Scientist: The target is the carrier domain of nonribosomal peptide synthetase 7 from Aspergillus fumigatus: EICSEAERELQSLWSALFDTPAEDIHANSTFHALGGDSISALNLGSMLRRRGYKIQINDILSRSTLREQAALMVQGQ

The starting nanobody, numbered sequentially, is: EVQLVESGGGTVQPGGSLRLSCEVSGTTLLIVEYGWDRQAPGKQRELVATINLSGKTEYADSVKGRFAISRDKDKNTVYLEMNNLKPEDTAVYYCDVDLVDLGTLEFPRSWGQGTQVTVSS

Folding the sequences together gives this model.
């Protein structure tokens, strides 16, 4: 389960990014397991910065779960 | 150093069309996203459209179906085709870019001076 507003927002961004239904994306889903790569990470970074978040590309590319990336969104604010 | 030059603005009647262009020069950084924003007098600046590195587009609800963003990667140029224009589309339109500096891991954003679009009967 998705438990926070940051997690829900990121779930919707991953859904759009990977063209995957949001209900198939869980808190323990990993960026790379959904097909994420360096291009996807750059695109996600741009989406997040436009929404006011500060996340480095290395954080996106690491073996992070959705929950871990969402925690970085809150920290960077 | 980074220069964004907007063109194509002007005055049209309701129902008319315009095509905005923005050429980006003066940088070797990777352009991750092009965007168009607008600001009408007395209002906050709002996002109109974006196109990312993969070519995926997003639009504000108020312009969906009427506006189309596109780019020419060979010319570092982004376009906004605006159709079925309405008086409420009157605003200064700004292009912007999201760049990547891989050496510093920073993502600087740059934007232009804007071009006026006026829709009046």
């Amino acid at each position: 389960e998705i438990c926070s507003e940051a997690e829900r927002e990121l779930q919707s961004l991953w859904s759009a990014l990977f063209d995957t239904p949001a209900e198939d994306i869980h808190a323990n889903s990993t960026f790379h397991a959904l097909g994420g790569d360096s291009i996807s990470a750059l695109n996600l970074g741009s989406m997040l910065r436009r929404r006011g978040y500060k996340i480095q590309i290395n954080d996106i590319l690491s073996r992070s779960t959705l929950r871990e990336q969402a925690a970085l969104m809150v920290q960077g604010q | 150093e980074v220069q964004l030059v907007e063109s194509g603005g002007g005055t049209v009647q309701p129902g008319g069309s315009l095509r905005l262009s923005c050429e980006v020069s003066g940088t070797t950084l990777l352009i991750v996203e092009y965007g168009w924003d607008r600001q009408a007098p007395g209002k906050q600046r709002e996002l109109v459209a974006t196109i990312n590195l993969s070519g995926k587009t997003e639009y504000a609800d108020s312009v969906k179906g009427r506006f189309a963003i596109s780019r020419d990667k060979d010319k570092n140029t982004v376009y906004l085709e605006m159709n079925n224009l309405k008086p409420e589309d009157t605003a200064v339109y700004y292009c912007d870019v999201d760049l990547v500096d891989l050496g510093t891991l920073e993502f600087p954003r740059s934007w232009g001076q804007g071009t006026q679009v006026t829709v009046s009967s």

Colleague: All structures and outcomes here are computed predictions about the interface, not measurements.

Scientist: Judge the T50D variant: does binding drop?

Colleague: Yes, it is predicted to drop. T50 in CDR2 rests against the target's R50. Aspartate might seem a natural partner for arginine, but the complex cannot be modelled reliably, so the cause is unclear.

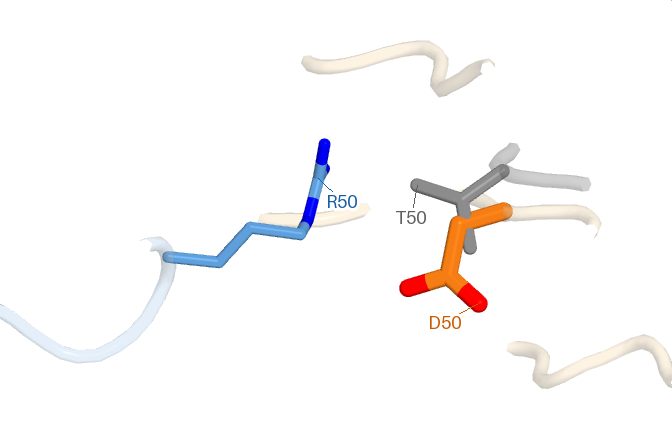
T50D near the target's R50, with the old side chain gray, the new one orange and target residues blue. Dashes in these pictures mark polar contacts in a single prediction; a bond that most other predictions lack is treated as absent in the text.

Scientist: Can I order P108S without losing binding?

Colleague: Yes, predicted binding improves. P108 in CDR3 has no lasting target contact. Serine grazes the target's R49, and the neighboring F107 gains contact with the target's I57, perhaps because removing proline lets the loop settle. This becomes the incumbent.

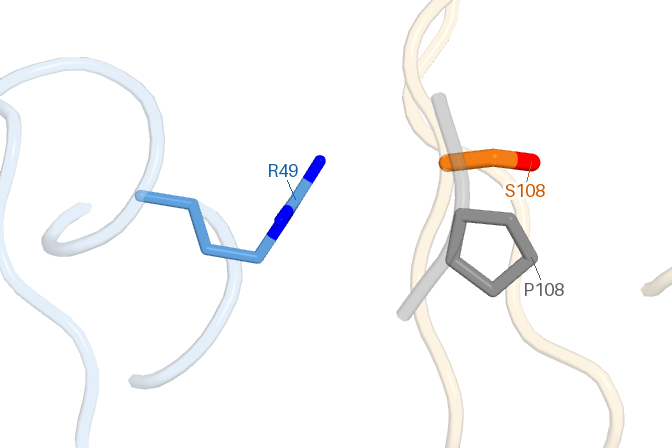
P108S with the target's R49.

Scientist: Is D98P/L102Y/S108E bad news?

Colleague: Yes, very bad news for predicted binding. Among these CDR3 residues, D98 hydrogen-bonds to the target's S46 and pairs with its R49, while L102 and S108 make only glancing contact. Proline can make neither of those bonds, but the variant has no trustworthy model and no substitution can be singled out.

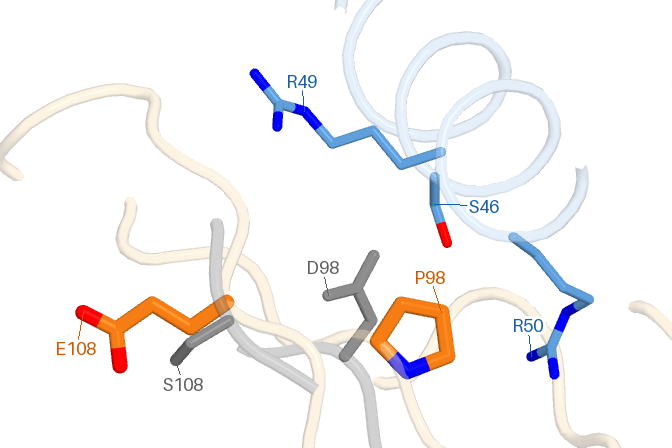
D98P and S108E with the target's S46, R49 and R50.

Scientist: Judge S54D/F107W/R109Q: does binding fall?

Colleague: Yes, the prediction is that it falls. In the incumbent, S54 hydrogen-bonds to the target's N43, F107 lies across its L42, S46, R49 and I57, and R109 bonds to its S46 backbone. The variant's placement is too uncertain to show which contacts survive.

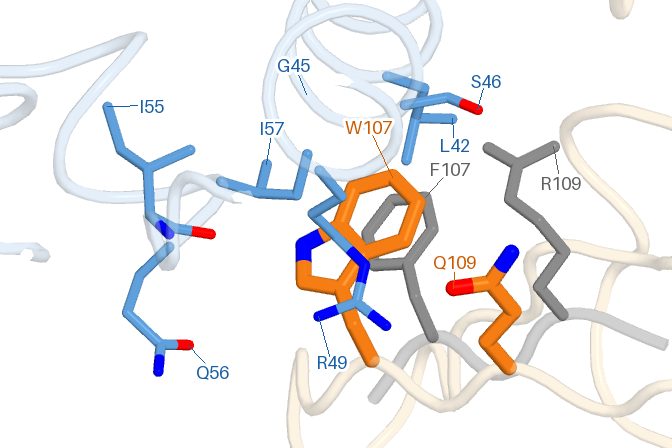
F107W and R109Q with target residues including L42, S46, R49 and I57.

Scientist: Can I safely order G35S?

Colleague: Yes, binding is expected to hold steady. G35 in CDR1 only brushes the target's R50. Serine hydrogen-bonds to it, but the binder's framework D37 loses its salt bridge to that arginine, possibly an even trade. The incumbent stays.

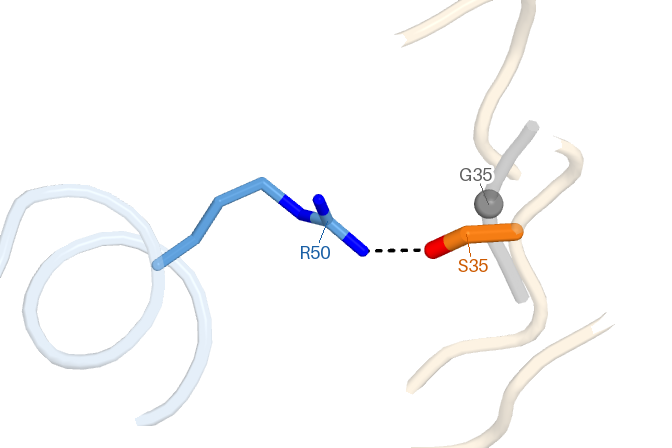
G35S with the target's R50.

Scientist: Is R109I bad for binding?

Colleague: Yes, it is predicted to be. R109 in CDR3 sits near the target's positively charged R49 and R50, so removing its charge looks attractive. But isoleucine gives up the hydrogen bond to the target's S46 backbone and the packing against R50, and the binder's D37 salt bridge disappears. Those losses may outweigh any relief from repulsion.

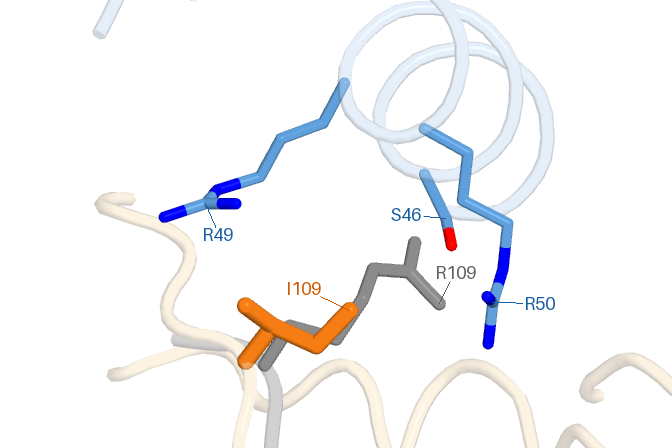
R109I with the target's S46, R49 and R50.

Scientist: Judge V32H/L53Q/R109I: does binding weaken?

Colleague: Yes, predicted binding weakens sharply, and no dependable arrangement emerges. V32 in CDR1 and L53 in CDR2 normally cover the target's hydrophobic L42, with L53 also reaching I39. Polar replacements may suit that surface poorly, though R109I is already unfavorable alone.

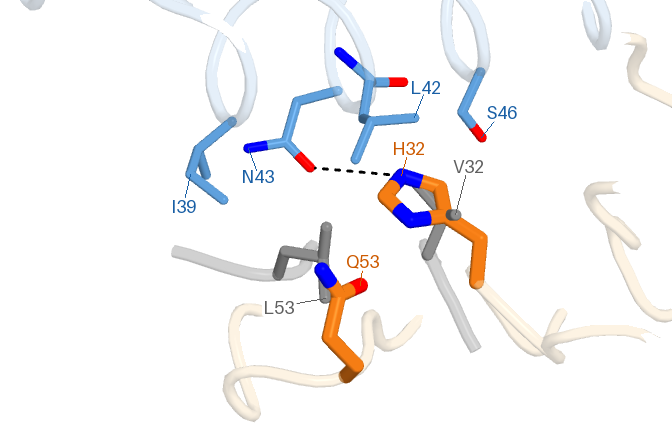
V32H and L53Q with the target's I39, L42, N43 and S46.

Scientist: Can I order F107W alone without losing binding?

Colleague: Yes, binding is predicted to improve. Tryptophan keeps phenylalanine's contacts with the target's L42, S46, R49 and I57 and adds G45. Glycine has no side chain, which plausibly leaves room for the larger ring against the helix. F107W joins P108S in the incumbent.

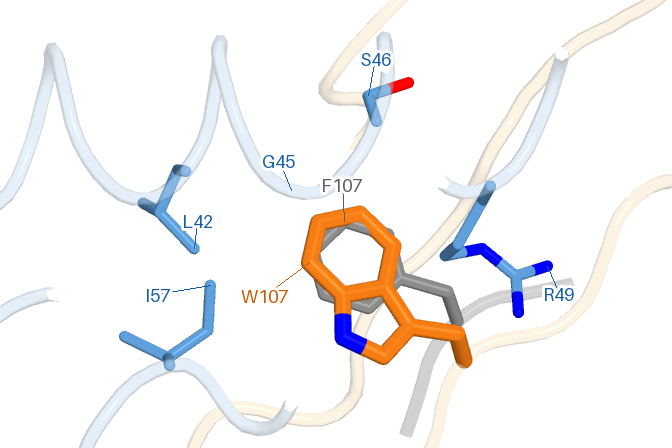
F107W with the target's L42, G45, S46, R49 and I57.

Scientist: Is E33M/D96E/R109I bad news?

Colleague: Yes, the predicted loss is large. E33 in CDR1 and D96 in CDR3 both form salt bridges with the target's R50. E96 keeps its bridge, but M33 merely leans on the arginine and I109 hardly reaches it. The binder's D37 and L47 lose hold of R50, while D98 switches to it from the target's R49. This rearrangement may be costly, but the round cannot separate the causes.

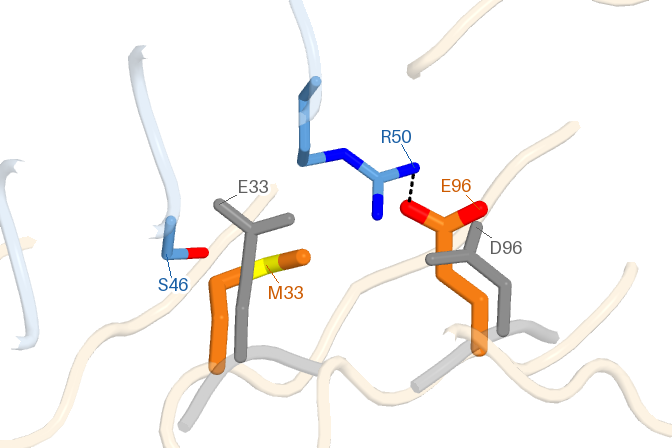
E33M and D96E with the target's S46 and R50.

Scientist: Judge V32T/G35N/T50V: does binding drop?

Colleague: No, it holds steady in the prediction. T32 trades valine's packing for a hydrogen bond to the target's S46. N35 stays marginal, and V50 sits more snugly against the target's R50. That arginine gains the binder's E58 as a partner but loses D37 and D96. The changes may cancel, and none is kept.

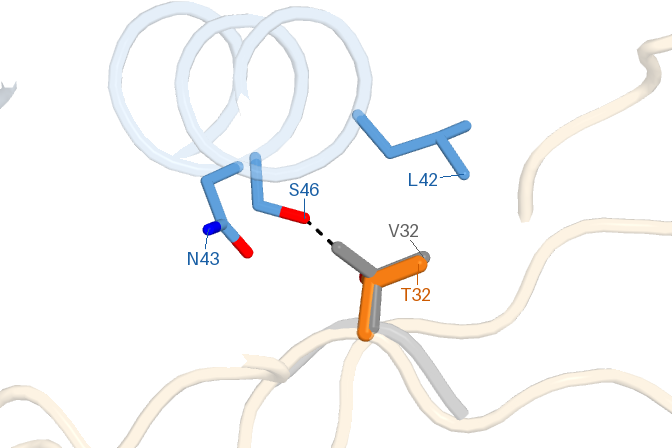
V32T with the target's L42, N43 and S46.

Scientist: Can I order G103R without worry?

Colleague: Yes, predicted binding is about the same. Neither glycine nor arginine at this CDR3 position has a persistent target contact, which probably explains the indifference. The incumbent is unchanged.

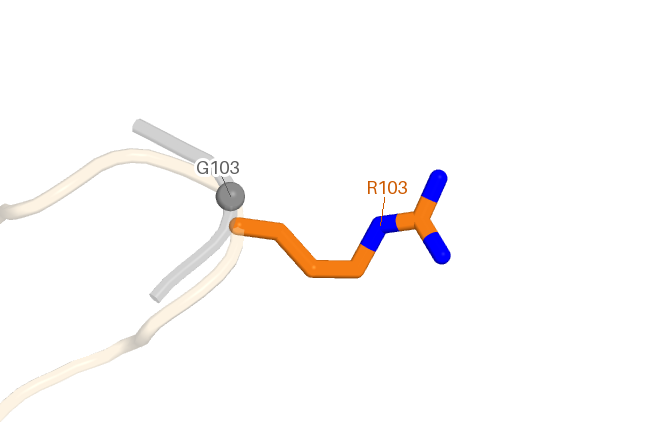
G103R, with no target residue close enough to draw.

Scientist: Is R109Q by itself bad news?

Colleague: Yes, predicted binding is far weaker. Glutamine removes the like charge beside the target's R50 but only skims R49 and R50, and the binder's D37 salt bridge goes. G35S loses that bridge without penalty, so the contacts don't fully explain so large a drop.

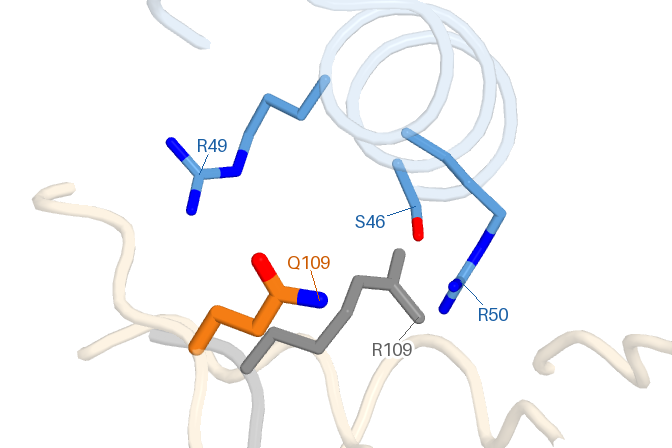
R109Q with the target's S46, R49 and R50.

Scientist: Judge W107D: does binding decline?

Colleague: Yes, it is computed to decline. Aspartate forms a salt bridge with the target's R49 but abandons L42, G45, S46 and I57, and the binder's K56 loses its bridge to the target's D19. The new charge pair apparently cannot replace the ring's broad coverage.

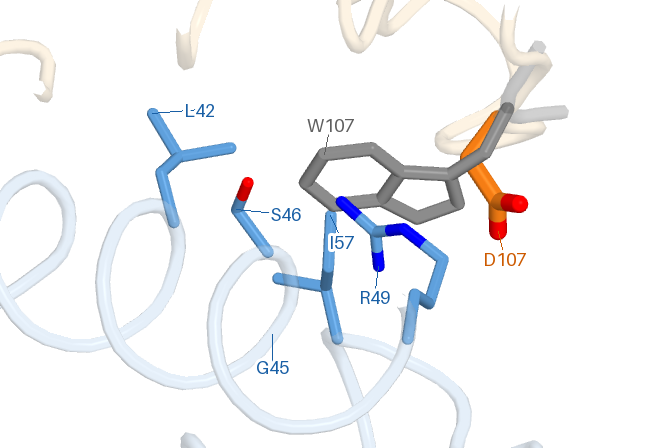
W107D with the target's L42, G45, S46, R49 and I57.

Scientist: Can I order S54G without losing binding?

Colleague: Yes, binding is expected to stay level. Glycine gives up this CDR2 serine's hydrogen bond to the target's N43, so that bond seems dispensable. The incumbent keeps serine.

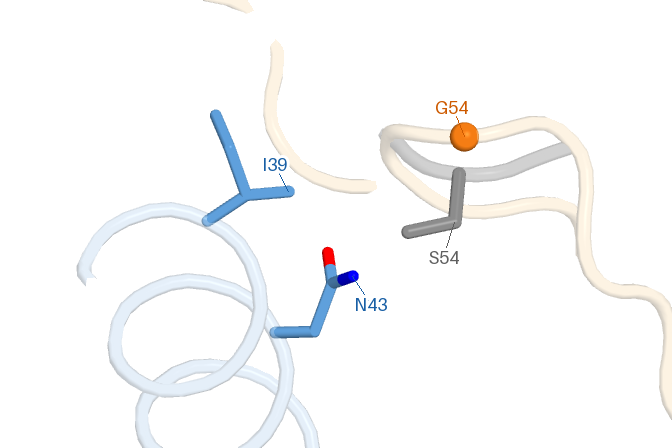
S54G with the target's I39 and N43.

Scientist: Is V32R bad for binding?

Colleague: Yes, it is predicted to be very bad. Valine fits against the target's L42 and S46, whereas arginine yields no credible model of the complex. A long, charged side chain probably crowds a spot where the compact threonine is tolerated in combination.

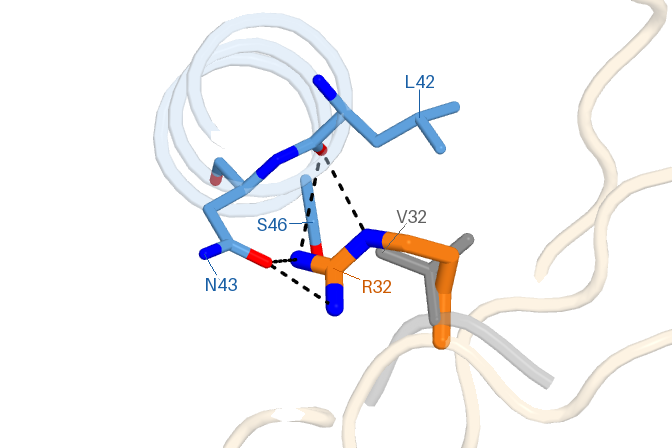
V32R with the target's L42, N43 and S46.

Scientist: Judge S54V: does binding drop?

Colleague: Yes, steeply, according to the prediction. Valine replaces the hydrogen bond to the target's N43 with faint contact to I39 and N43. Since glycine loses that bond harmlessly, the likelier problem is valine's branched bulk or its effect on the loop's shape.

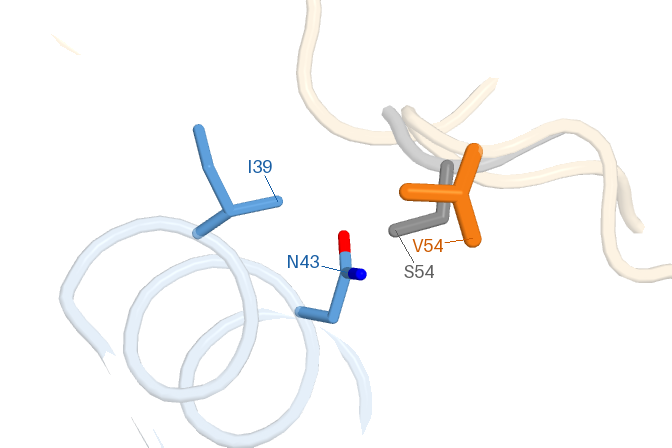
S54V with the target's I39 and N43.

Scientist: Can I order D98I/V100F/R109Q without losing binding?

Colleague: Yes, modelled binding improves, making this the incumbent. I98 trades aspartate's hydrogen bond and salt bridge for packing along the target's S46, R49 and R50, whose arginine stems offer nonpolar surface. F100 covers the target's L42 and I57, where valine only grazed L42. W107 gains a hydrogen bond to the target's L42 backbone, although Q109 makes little contact and D37 loses its bridge. R109Q is unfavorable alone, so the new packing probably drives the gain, but neither D98I nor V100F is tested separately.

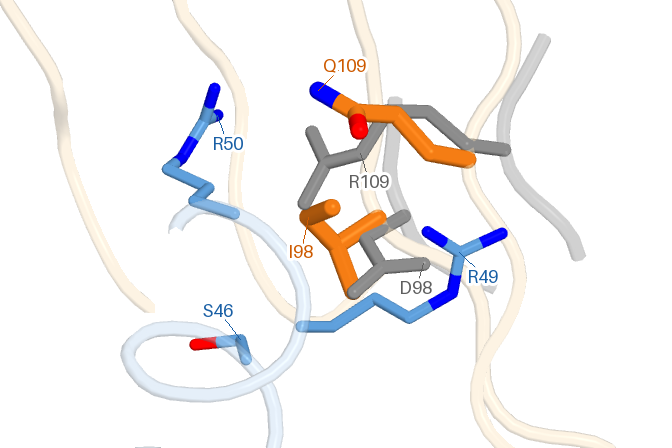
D98I and R109Q with the target's S46, R49 and R50.

Scientist: Is W107Q bad news?

Colleague: Yes, predicted binding falls a long way. Glutamine hydrogen-bonds to the target's L42 and S46 backbone and to R49, and still meets G45 and I57. But the ring's packing against L42, S46 and R49 is gone, and polar bonds again seem a poor substitute.

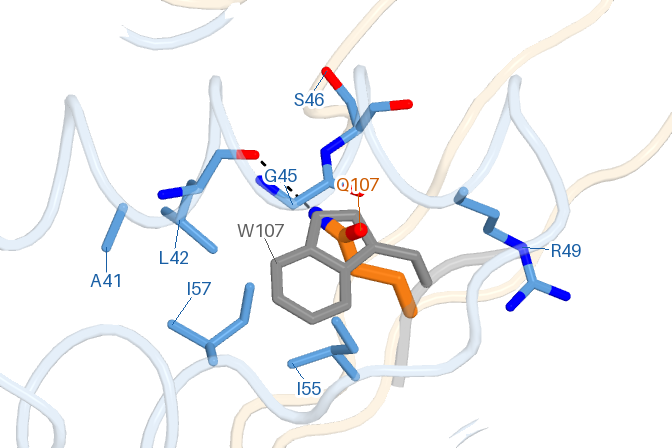
W107Q with target residues including L42, G45, S46, R49 and I57.

Scientist: Which design is best overall?

Colleague: The one carrying D98I/V100F/F107W/P108S/R109Q. It has a confidently modelled interface and is predicted to bind far better than the start: EVQLVESGGGTVQPGGSLRLSCEVSGTTLLIVEYGWDRQAPGKQRELVATINLSGKTEYADSVKGRFAISRDKDKNTVYLEMNNLKPEDTAVYYCDVILFDLGTLEWSQSWGQGTQVTVSS

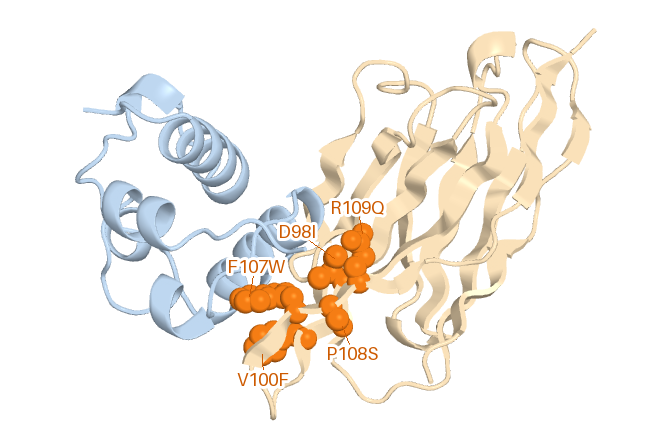
The final complex, with the target pale blue, the binder pale orange and side chains that differ from the start as orange spheres.

Scientist: What does this target want from a binder?

Colleague: The predictions favor broad nonpolar coverage of the target's surface from L42 through R49, extending to I57. Tryptophan at binder position 107 has the clearest support, along with serine rather than proline at 108. I98 and F100 extend that coverage, though they are supported only as a set with Q109.

Around this core, the favored design keeps a compact residue at 32, leucine at 53 against the target's I39 and L42, and a small residue at 54 beside its N43. The binder's E33 and D96 supply negative charge for the target's R50.

The predictions argue against aspartate or glutamine at 107, arginine at 32, valine at 54, aspartate at 50, and isoleucine or glutamine at 109 as lone substitutions. Pairing charges or removing a repulsion does not by itself ensure better predicted binding here.